Reading a nanobody interface one mutant at a time

The target is a stress-response A/B barrel domain-containing protein from Gammaproteobacteria, or possibly one domain of it: MFKRIVLLKSPDAAAVSTLLQELHAFPGQVPGLVAVEVIADSGERSLGFDQGFILTFTDESVLPGWREHPLHAGFRPRLRALCQMLIFDYPHPAPAHQKEDHYAYV

The starting binder is a nanobody (VHH) of 117 residues: QVQLVESGGGLVQSGDSLRLSCTASGRTSSIALFGWYRQAPGKRRELVADINSFGFIDYADSVKGRFTISRDNTKDTVYLQMNSLKPEDTAVYYCNALVGDGWTYYWGKGTQVTVSS

The two are predicted to dock like this:
Amino acid sequence: MFKRIVLLKSPDAAAVSTLLQELHAFPGQVPGLVAVEVIADSGERSLGFDQGFILTFTDESVLPGWREHPLHAGFRPRLRALCQMLIFDYPHPAPAHQKEDHYAYV
Amino acid sequence: QVQLVESGGGLVQSGDSLRLSCTASGRTSSIALFGWYRQAPGKRRELVADINSFGFIDYADSVKGRFTISRDNTKDTVYLQMNSLKPEDTAVYYCNALVGDGWTYYWGKGTQVTVSS
Repeated sequence: MFKRIVLLKSPDAAAVSTLLQELHAFPGQVPGLVAVEVIADSGERSLGFDQGFILTFTDESVLPGWREHPLHAGFRPRLRALCQMLIFDYPHPAPAHQKEDHYAYV
Repeated sequence: QVQLVESGGGLVQSGDSLRLSCTASGRTSSIALFGWYRQAPGKRRELVADINSFGFIDYADSVKGRFTISRDNTKDTVYLQMNSLKPEDTAVYYCNALVGDGWTYYWGKGTQVTVSS
């Protein structure tokens, strides 16, 4: 699996919330997109990035097709119109970090 | 209902600077996203930079640190300051506006930028 976390900052939280509901229809229409999770911050440490979403793909090779997909092409500009975005991508499960072994002990 | 007119293109040498301008006319009060795309011969049109009505900016990785987008809402104008130009920046540059009412795109006719080595 491959995951994309998108965190959003906007002065118009209601408009962002409405736009994010469209993502629920994307699984099953976008090849290799298996899940969507819409998230909202429940704390006070988000630096104004208080809404977002998580996309789960079958693997990283799906991303070029997602980038060019008509649903993405219609969605991204409206999101950009409303938001500053932080994007964090990772393989799931995450690959092992050899540096963590050095940190644990000698 | 929105017309976009670009200016500032031309022929320059590598390392030179250019400033593009794009002025919107008509029903401009709801331009939600204003920006620049470019298309080189044999390539797809690609985003260069955009700026929304809140001042949030996005740049293509290939232009970060060299190009600066800005917006003057009193003149309905977007600018692209292009510094340290390279031959690979040679393209037709298109102004683009997204109007929030109905999410309609408008495009300018484009302005040619040519960077010789």

The site centres on a helical stretch of the target that presents R76, P77, R78, R80, A81 and L82, with C83 and P11 in loops and Q84 on a strand. It combines positive charges, nonpolar surface and accessible backbone. The nanobody meets it with L33 from CDR1, with D50, N52, F54, F56 and D58 from CDR2, and with L98, W103 and Y105 from CDR3.

Residues are numbered sequentially along each chain, without an antibody numbering scheme. Every structure and binding effect here is a model prediction, and none is an experimental finding. Each mutant is made from, and compared with, the current lead, meaning the best design up to that point.

1. Does the N52L mutant bind the target more tightly than the starting design does? Prediction: No, far less tightly. The binder's N52, in CDR2, hydrogen-bonds to the backbone of target R80 and A81 and rests against A81. Leucine is similar in size but has no polar group to offer that backbone, which may be part of the trouble. The mutant cannot be placed reliably on the target, so its new contacts are unknown. The starting design remains the lead.

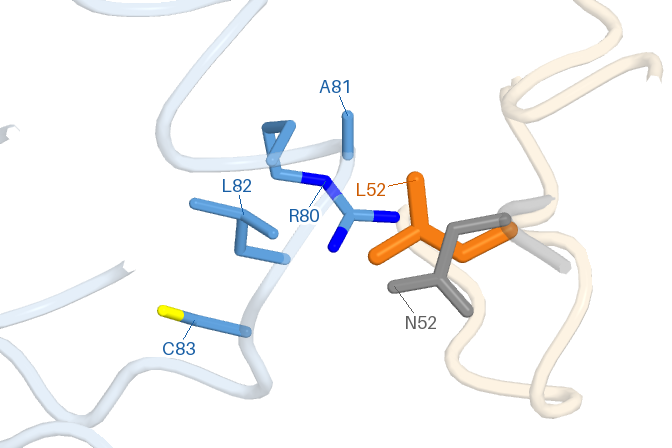
N52L laid onto the earlier design's pose near target R80, A81, L82 and C83, with the old side chain gray, the new one orange and the target's residues blue. These views use one predicted model apiece and draw its polar contacts as dashes; the text goes by what most predictions agree on, which may be fewer bonds.

2. What does N52W do to the binder's recognition of the target? Prediction: Recognition suffers badly. Tryptophan puts a large, rigid ring system where a small amide meets the target backbone. Again no trustworthy bound arrangement emerges. Crowding is a reasonable inference, though we cannot confirm it from contacts. N52 stays.

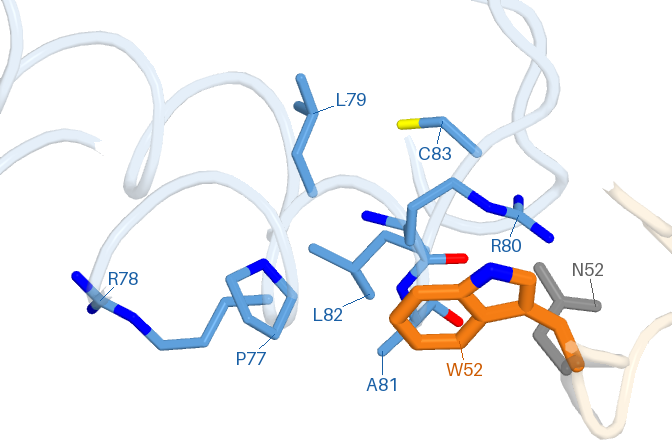
N52W laid onto the earlier design's pose, beside target residues P77 through C83.

3. Will Y105E let the binder engage the target more strongly? Prediction: Yes, more strongly. In CDR3, Y105 lies against target P77, whereas the glutamate only grazes it. Elsewhere, binder L33 adds contacts with P77 and A81, and framework R44 reaches target E68. Removing the ring may let the nanobody settle differently, and a negative charge may suit this arginine-rich helix, although E105 forms no salt bridge. Y105E joins the lead.

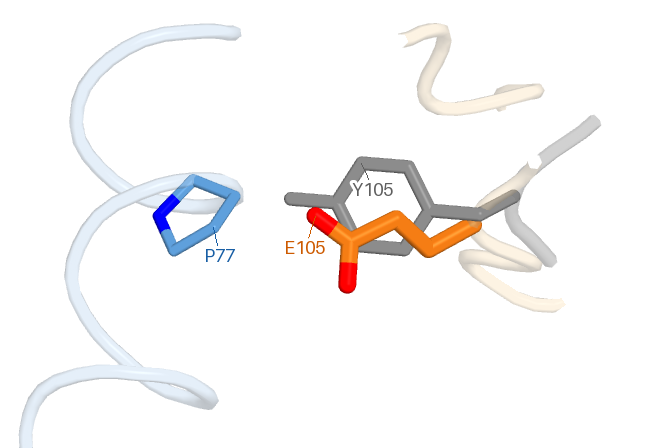
Y105E shown with target P77.

4. How does binding shift, if at all, with N52G? Prediction: It shifts downward. In the current lead, N52 hydrogen-bonds to the backbone of target R80 and touches A81, while glycine keeps no lasting contact. Binder F56 picks up target L82, but binder D58 stops leaning on R80. The penalty is smaller than with leucine or tryptophan, which suggests that a gap here is easier to tolerate than an ill-suited side chain. The lead keeps N52.

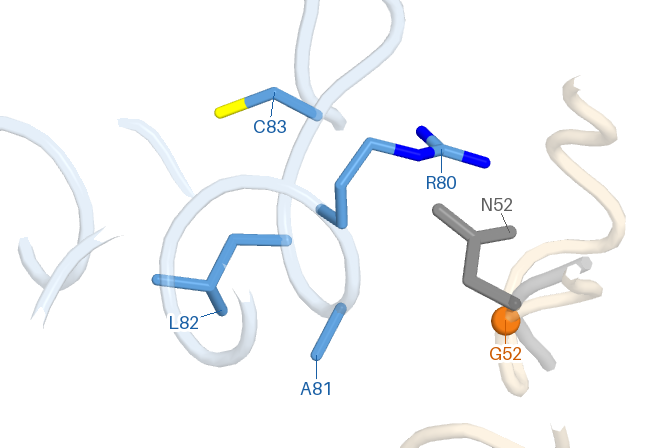
N52G shown with target R80, A81, L82 and C83.

5. Will the target be bound less tightly after D50T? Prediction: No, about equally tightly. D50, in CDR2, forms salt bridges with target R76 and R80, and threonine merely sits against R80. Binder D58 also loses its hold on these arginines and F56 loses its backbone hydrogen bond to R80, while W103 gains target L82. The contacts do not readily explain how so much is lost at so little cost, but the charge at position 50 appears dispensable. With no gain, the lead is unchanged.

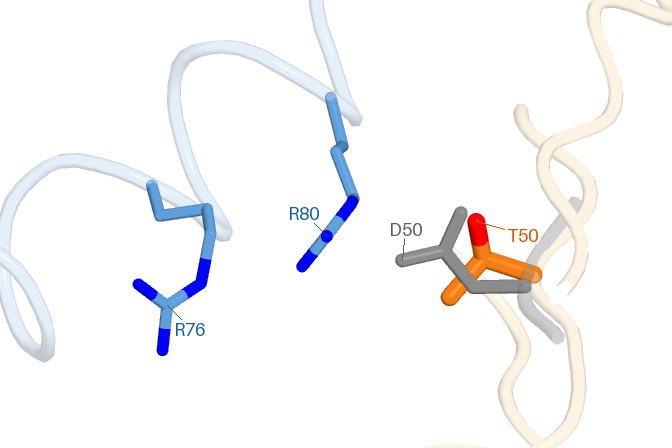
D50T shown with target R76 and R80.

6. Does the D58Y mutant bind more tightly than the current lead? Prediction: No, about as tightly. D58, also in CDR2, pairs with the charge of target R76 and lies against R80. Tyrosine gives up the salt bridge and keeps the contact with R80. Aromatic rings often sit well beside arginine, which could offset the loss. The lead retains D58.

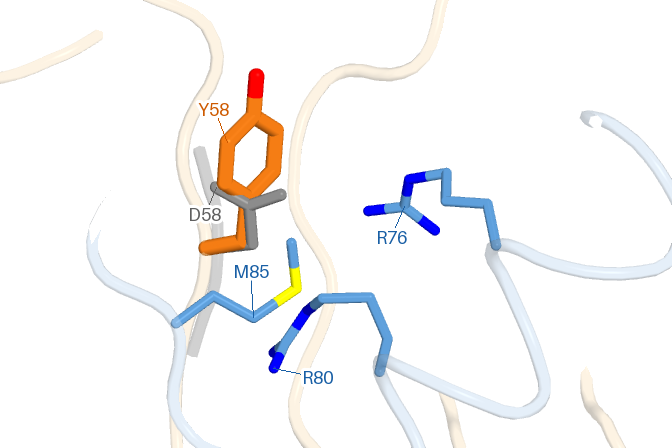
D58Y shown with target R76, R80 and M85.

7. How does D50L affect recognition of the target? Prediction: Recognition suffers. Leucine touches target R80 but cannot form the aspartate's salt bridges with R76 and R80. The binder also loses the R44 contact with E68, the F56 backbone hydrogen bond to R80 and the D58 salt bridge with R76. Since threonine gives up charge pairing without a penalty, the likelier problem is a larger, wholly nonpolar side chain beside the arginines. D50 stays.

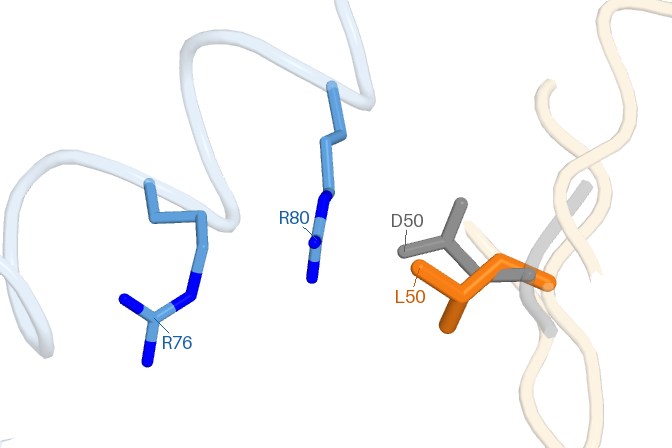
D50L shown with target R76 and R80.

8. Will D50R make the binder engage the target more strongly? Prediction: No, less strongly. The new arginine touches target R80, bringing positive charges close together where opposite charges had been paired. Binder L33 also comes away from P77, R80 and A81. Repulsion and extra length probably both disturb the fit against the helix. The substitution is dropped.

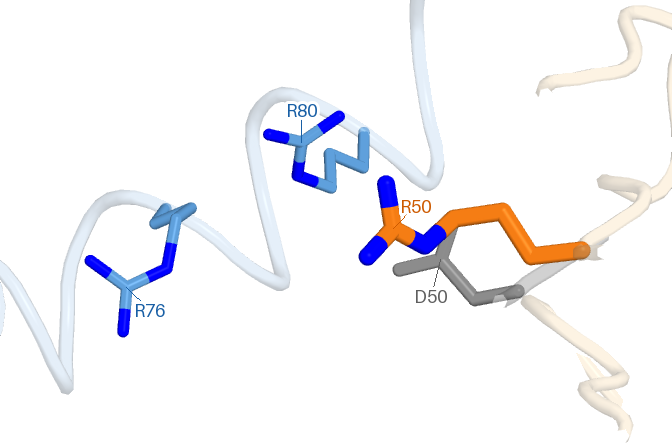
D50R shown with target R76 and R80.

9. Which way does binding shift, if at all, with G100R? Prediction: It shifts upward. G100, in CDR3, has no persistent contact with the target, but arginine reaches D12 in a target loop and forms a salt bridge. Binder W103 also gains contact with target L82. The side chain that is unfavorable at position 50 meets an opposite charge here, which probably explains the benefit: charge has to be matched locally. G100R is carried forward alongside Y105E.

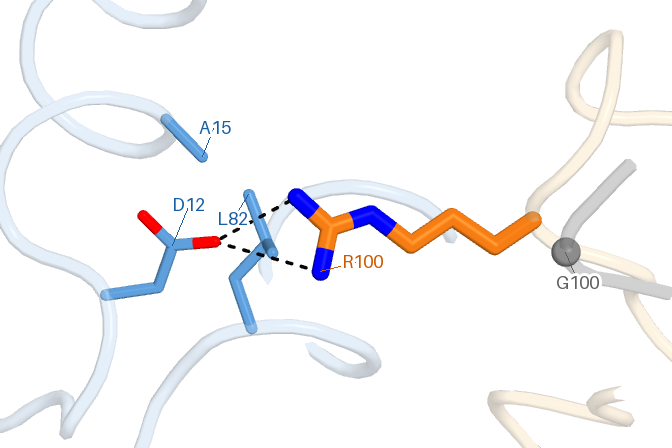
G100R shown with target D12, A15 and L82.

10. Is the target bound less tightly after N52Q? Prediction: Yes, far less tightly. In the current lead, N52 hydrogen-bonds to the backbone of target R80 and C83 and rests against A81. Glutamine preserves those hydrogen bonds but loses A81. Meanwhile binder L33 loses P77, D50 loses its salt bridge with R76, and L98 loses R78. An amide alone is therefore not enough, and the extra methylene group may push the surrounding interface out of register. N52 is retained.

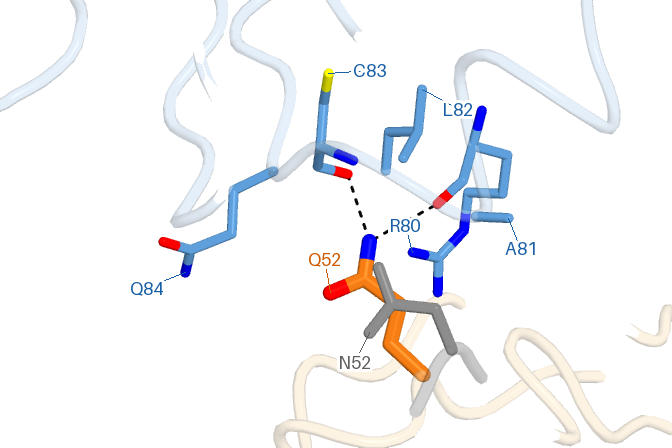
N52Q shown with target R80, A81, L82, C83 and Q84.

11. Does the F54M mutant bind the target more tightly than the current lead does? Prediction: Yes, more tightly. F54, in CDR2, lies against target P11 and L82. Methionine keeps P11 and exchanges L82 for C83. Both side chains are hydrophobic, but a slender, flexible one may follow the surface between these loop residues better than a rigid ring can. F54M enters the lead.

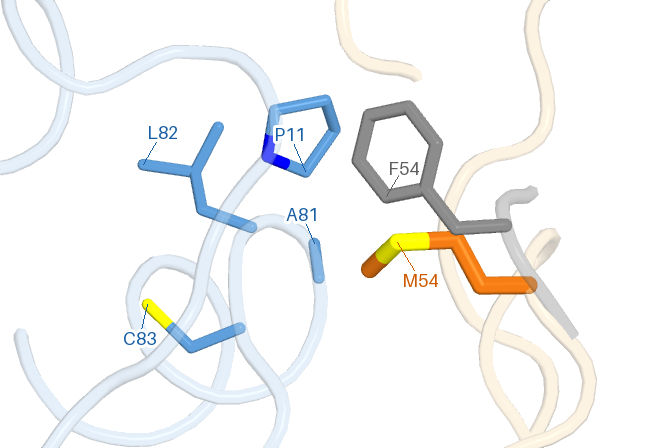
F54M shown with target P11, A81, L82 and C83.

12. What effect does T28V have on how well the binder recognises the target? Prediction: Recognition looks essentially the same. This CDR1 substitution trades a hydroxyl for a methyl group with little change in shape. Neither residue maintains contact with the target, so there is little for the change to act on. The lead keeps T28.

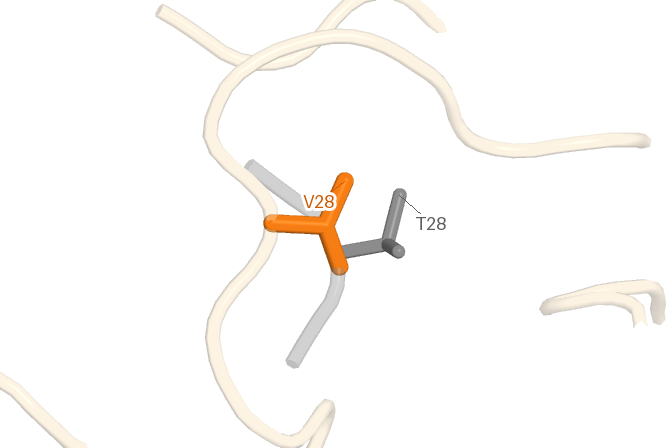
T28V, with no target residue close enough to be drawn.

13. Will D50S/N52L let the binder engage the target more strongly? Prediction: No, far less strongly. These CDR2 substitutions remove both the carboxylate that pairs with target R76 and R80 and the amide that bonds to the backbone of R80 and C83. No dependable placement is found for the mutant. N52L alone is similarly damaging in the starting design and could account for this, but the effect of D50S by itself is unknown. Neither substitution is kept.

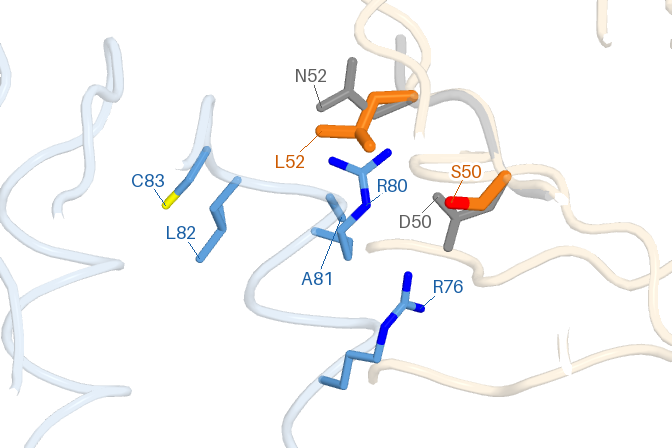
D50S/N52L laid onto the earlier design's pose, with target R76, R80, A81, L82 and C83.

14. How does binding shift, if at all, with D58T? Prediction: It shifts downward. Threonine hydrogen-bonds to target R80, replacing the aspartate's salt bridge with R76 and its close packing against R80. Tyrosine also lacks that salt bridge and is tolerated, so lost charge cannot be the whole explanation. Perhaps threonine falls short because it offers neither a charge nor a broad surface for the arginines. D58 stays.

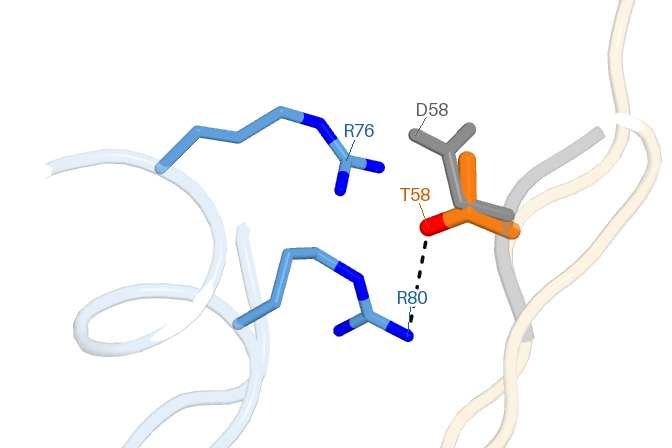
D58T shown with target R76 and R80.

15. Will the target be held less tightly after N52D? Prediction: Yes, far less tightly. Aspartate has almost the shape of asparagine, yet the mutant's position on the target becomes too uncertain to read contacts from. Unlike the amide, a charged carboxylate cannot donate hydrogen bonds to backbone carbonyls, such as those of target R80 and C83. Taken with glutamine, this suggests that position 52 needs both the length and the chemistry of asparagine. The lead is unchanged.

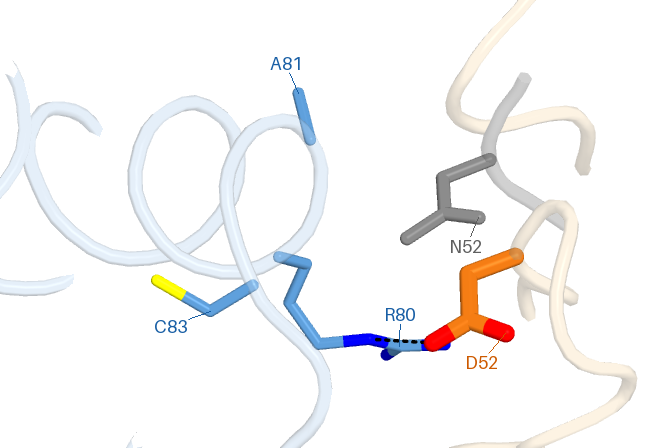
N52D shown with target R80, A81 and C83.

16. Does the L33F mutant bind more tightly than the current lead? Prediction: No, far less tightly. L33, in CDR1, nestles against target P77, R80 and A81 on one face of the helix. Phenylalanine is also hydrophobic, but it is larger and flatter, and this mutant yields no reliable bound structure. The space probably cannot accommodate the ring. L33 is retained.

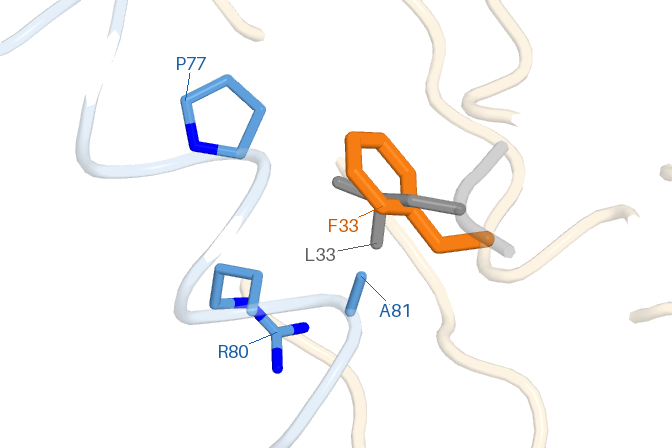
L33F shown with target P77, R80 and A81.

17. What does S29P/I57T do to recognition of the target? Prediction: Recognition improves. Position 29, in CDR1, makes no steady contact as serine or proline, and position 57, in CDR2, only brushes target R80 as isoleucine or threonine. The contacts do not explain the gain. Proline might stiffen its loop and threonine might suit an exposed position, but neither is tested alone, so neither can take the credit. Both join the lead.

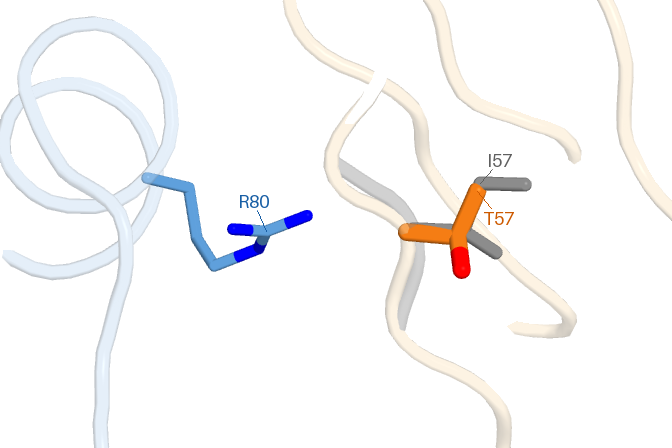
I57T shown with target R80.

18. Will F56S let the binder engage the target more strongly? Prediction: No, about as strongly. F56, in CDR2, hydrogen-bonds to target R80 through its own backbone and lays its ring against Q84. Serine loses the Q84 contact but preserves the hydrogen bond, which needs no particular side chain. The ring therefore seems to contribute little. With no gain, F56 stays.

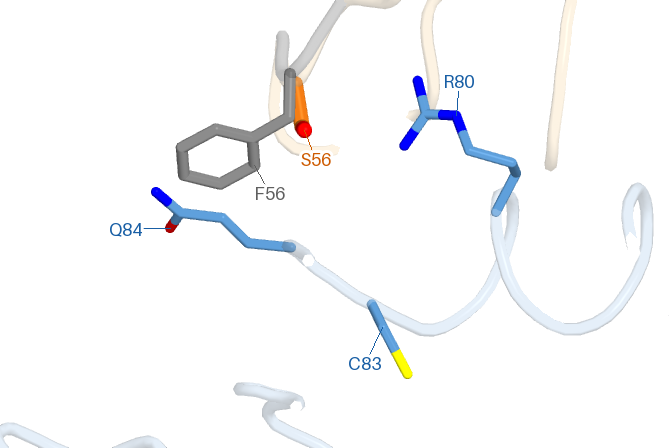
F56S shown with target R80, C83 and Q84.

19. How does binding shift, if at all, with M54F? Prediction: It shifts downward. M54 touches target P11 and C83, while the restored phenylalanine reaches only P11. This agrees with mutant 11, now with S29P/I57T present, and supports the inference that a flexible side chain fits this spot better. The lead keeps M54.

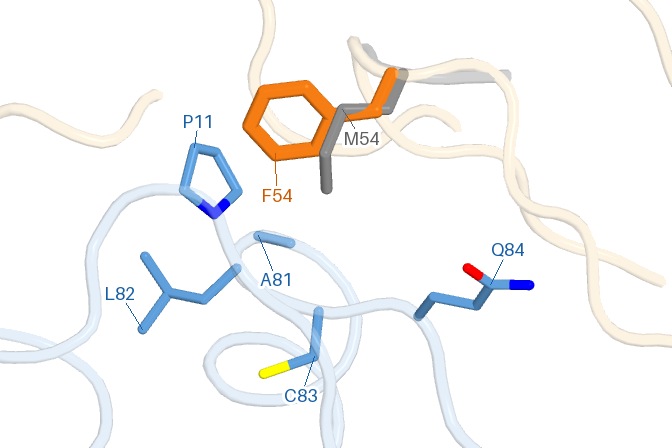
M54F shown with target P11, A81, L82, C83 and Q84.

The best design overall is mutant 17, which carries S29P/F54M/I57T/G100R/Y105E. It is predicted to bind far better than the starting design, and its interface is modelled with confidence.

Its sequence is: QVQLVESGGGLVQSGDSLRLSCTASGRTPSIALFGWYRQAPGKRRELVADINSMGFTDYADSVKGRFTISRDNTKDTVYLQMNSLKPEDTAVYYCNALVRDGWTEYWGKGTQVTVSS

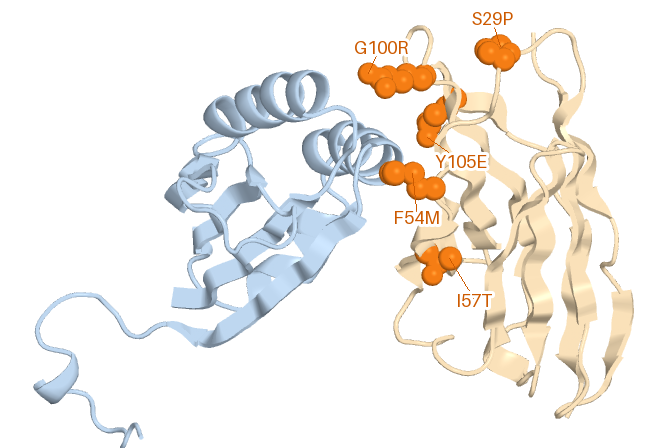
The whole final complex, with the target pale blue, the binder pale orange and the side chains that differ from the start as orange spheres.

So what does this target want from a binder? Above all, the predictions favor a close fit to the helix and the backbone just beyond it. Binder position 52 calls for asparagine, which hydrogen-bonds to the backbone of target R80 and C83, and every replacement tried is predicted to weaken binding. Position 33 favors leucine over a bulkier ring against P77, R80 and A81. L98 and W103, which are never varied, cover P77, R78, A81 and L82 between them.

Around this core, the predictions favor aspartates at binder positions 50 and 58, facing target R76 and R80, although threonine at 50 or tyrosine at 58 does about as well. They favor methionine at 54 against P11 and C83, and arginine at 100 opposite D12. Glutamate is preferred to tyrosine at 105, and S29P/I57T helps as a pair for reasons that remain unclear. Framework R44 forms a salt bridge with target E68 in the final model, though its contribution is untested, and position 56 seems to need its backbone more than its ring.

The changes to avoid, on these predictions, are any departure from asparagine at 52, phenylalanine at 33 or 54, leucine or arginine at 50, and threonine at 58.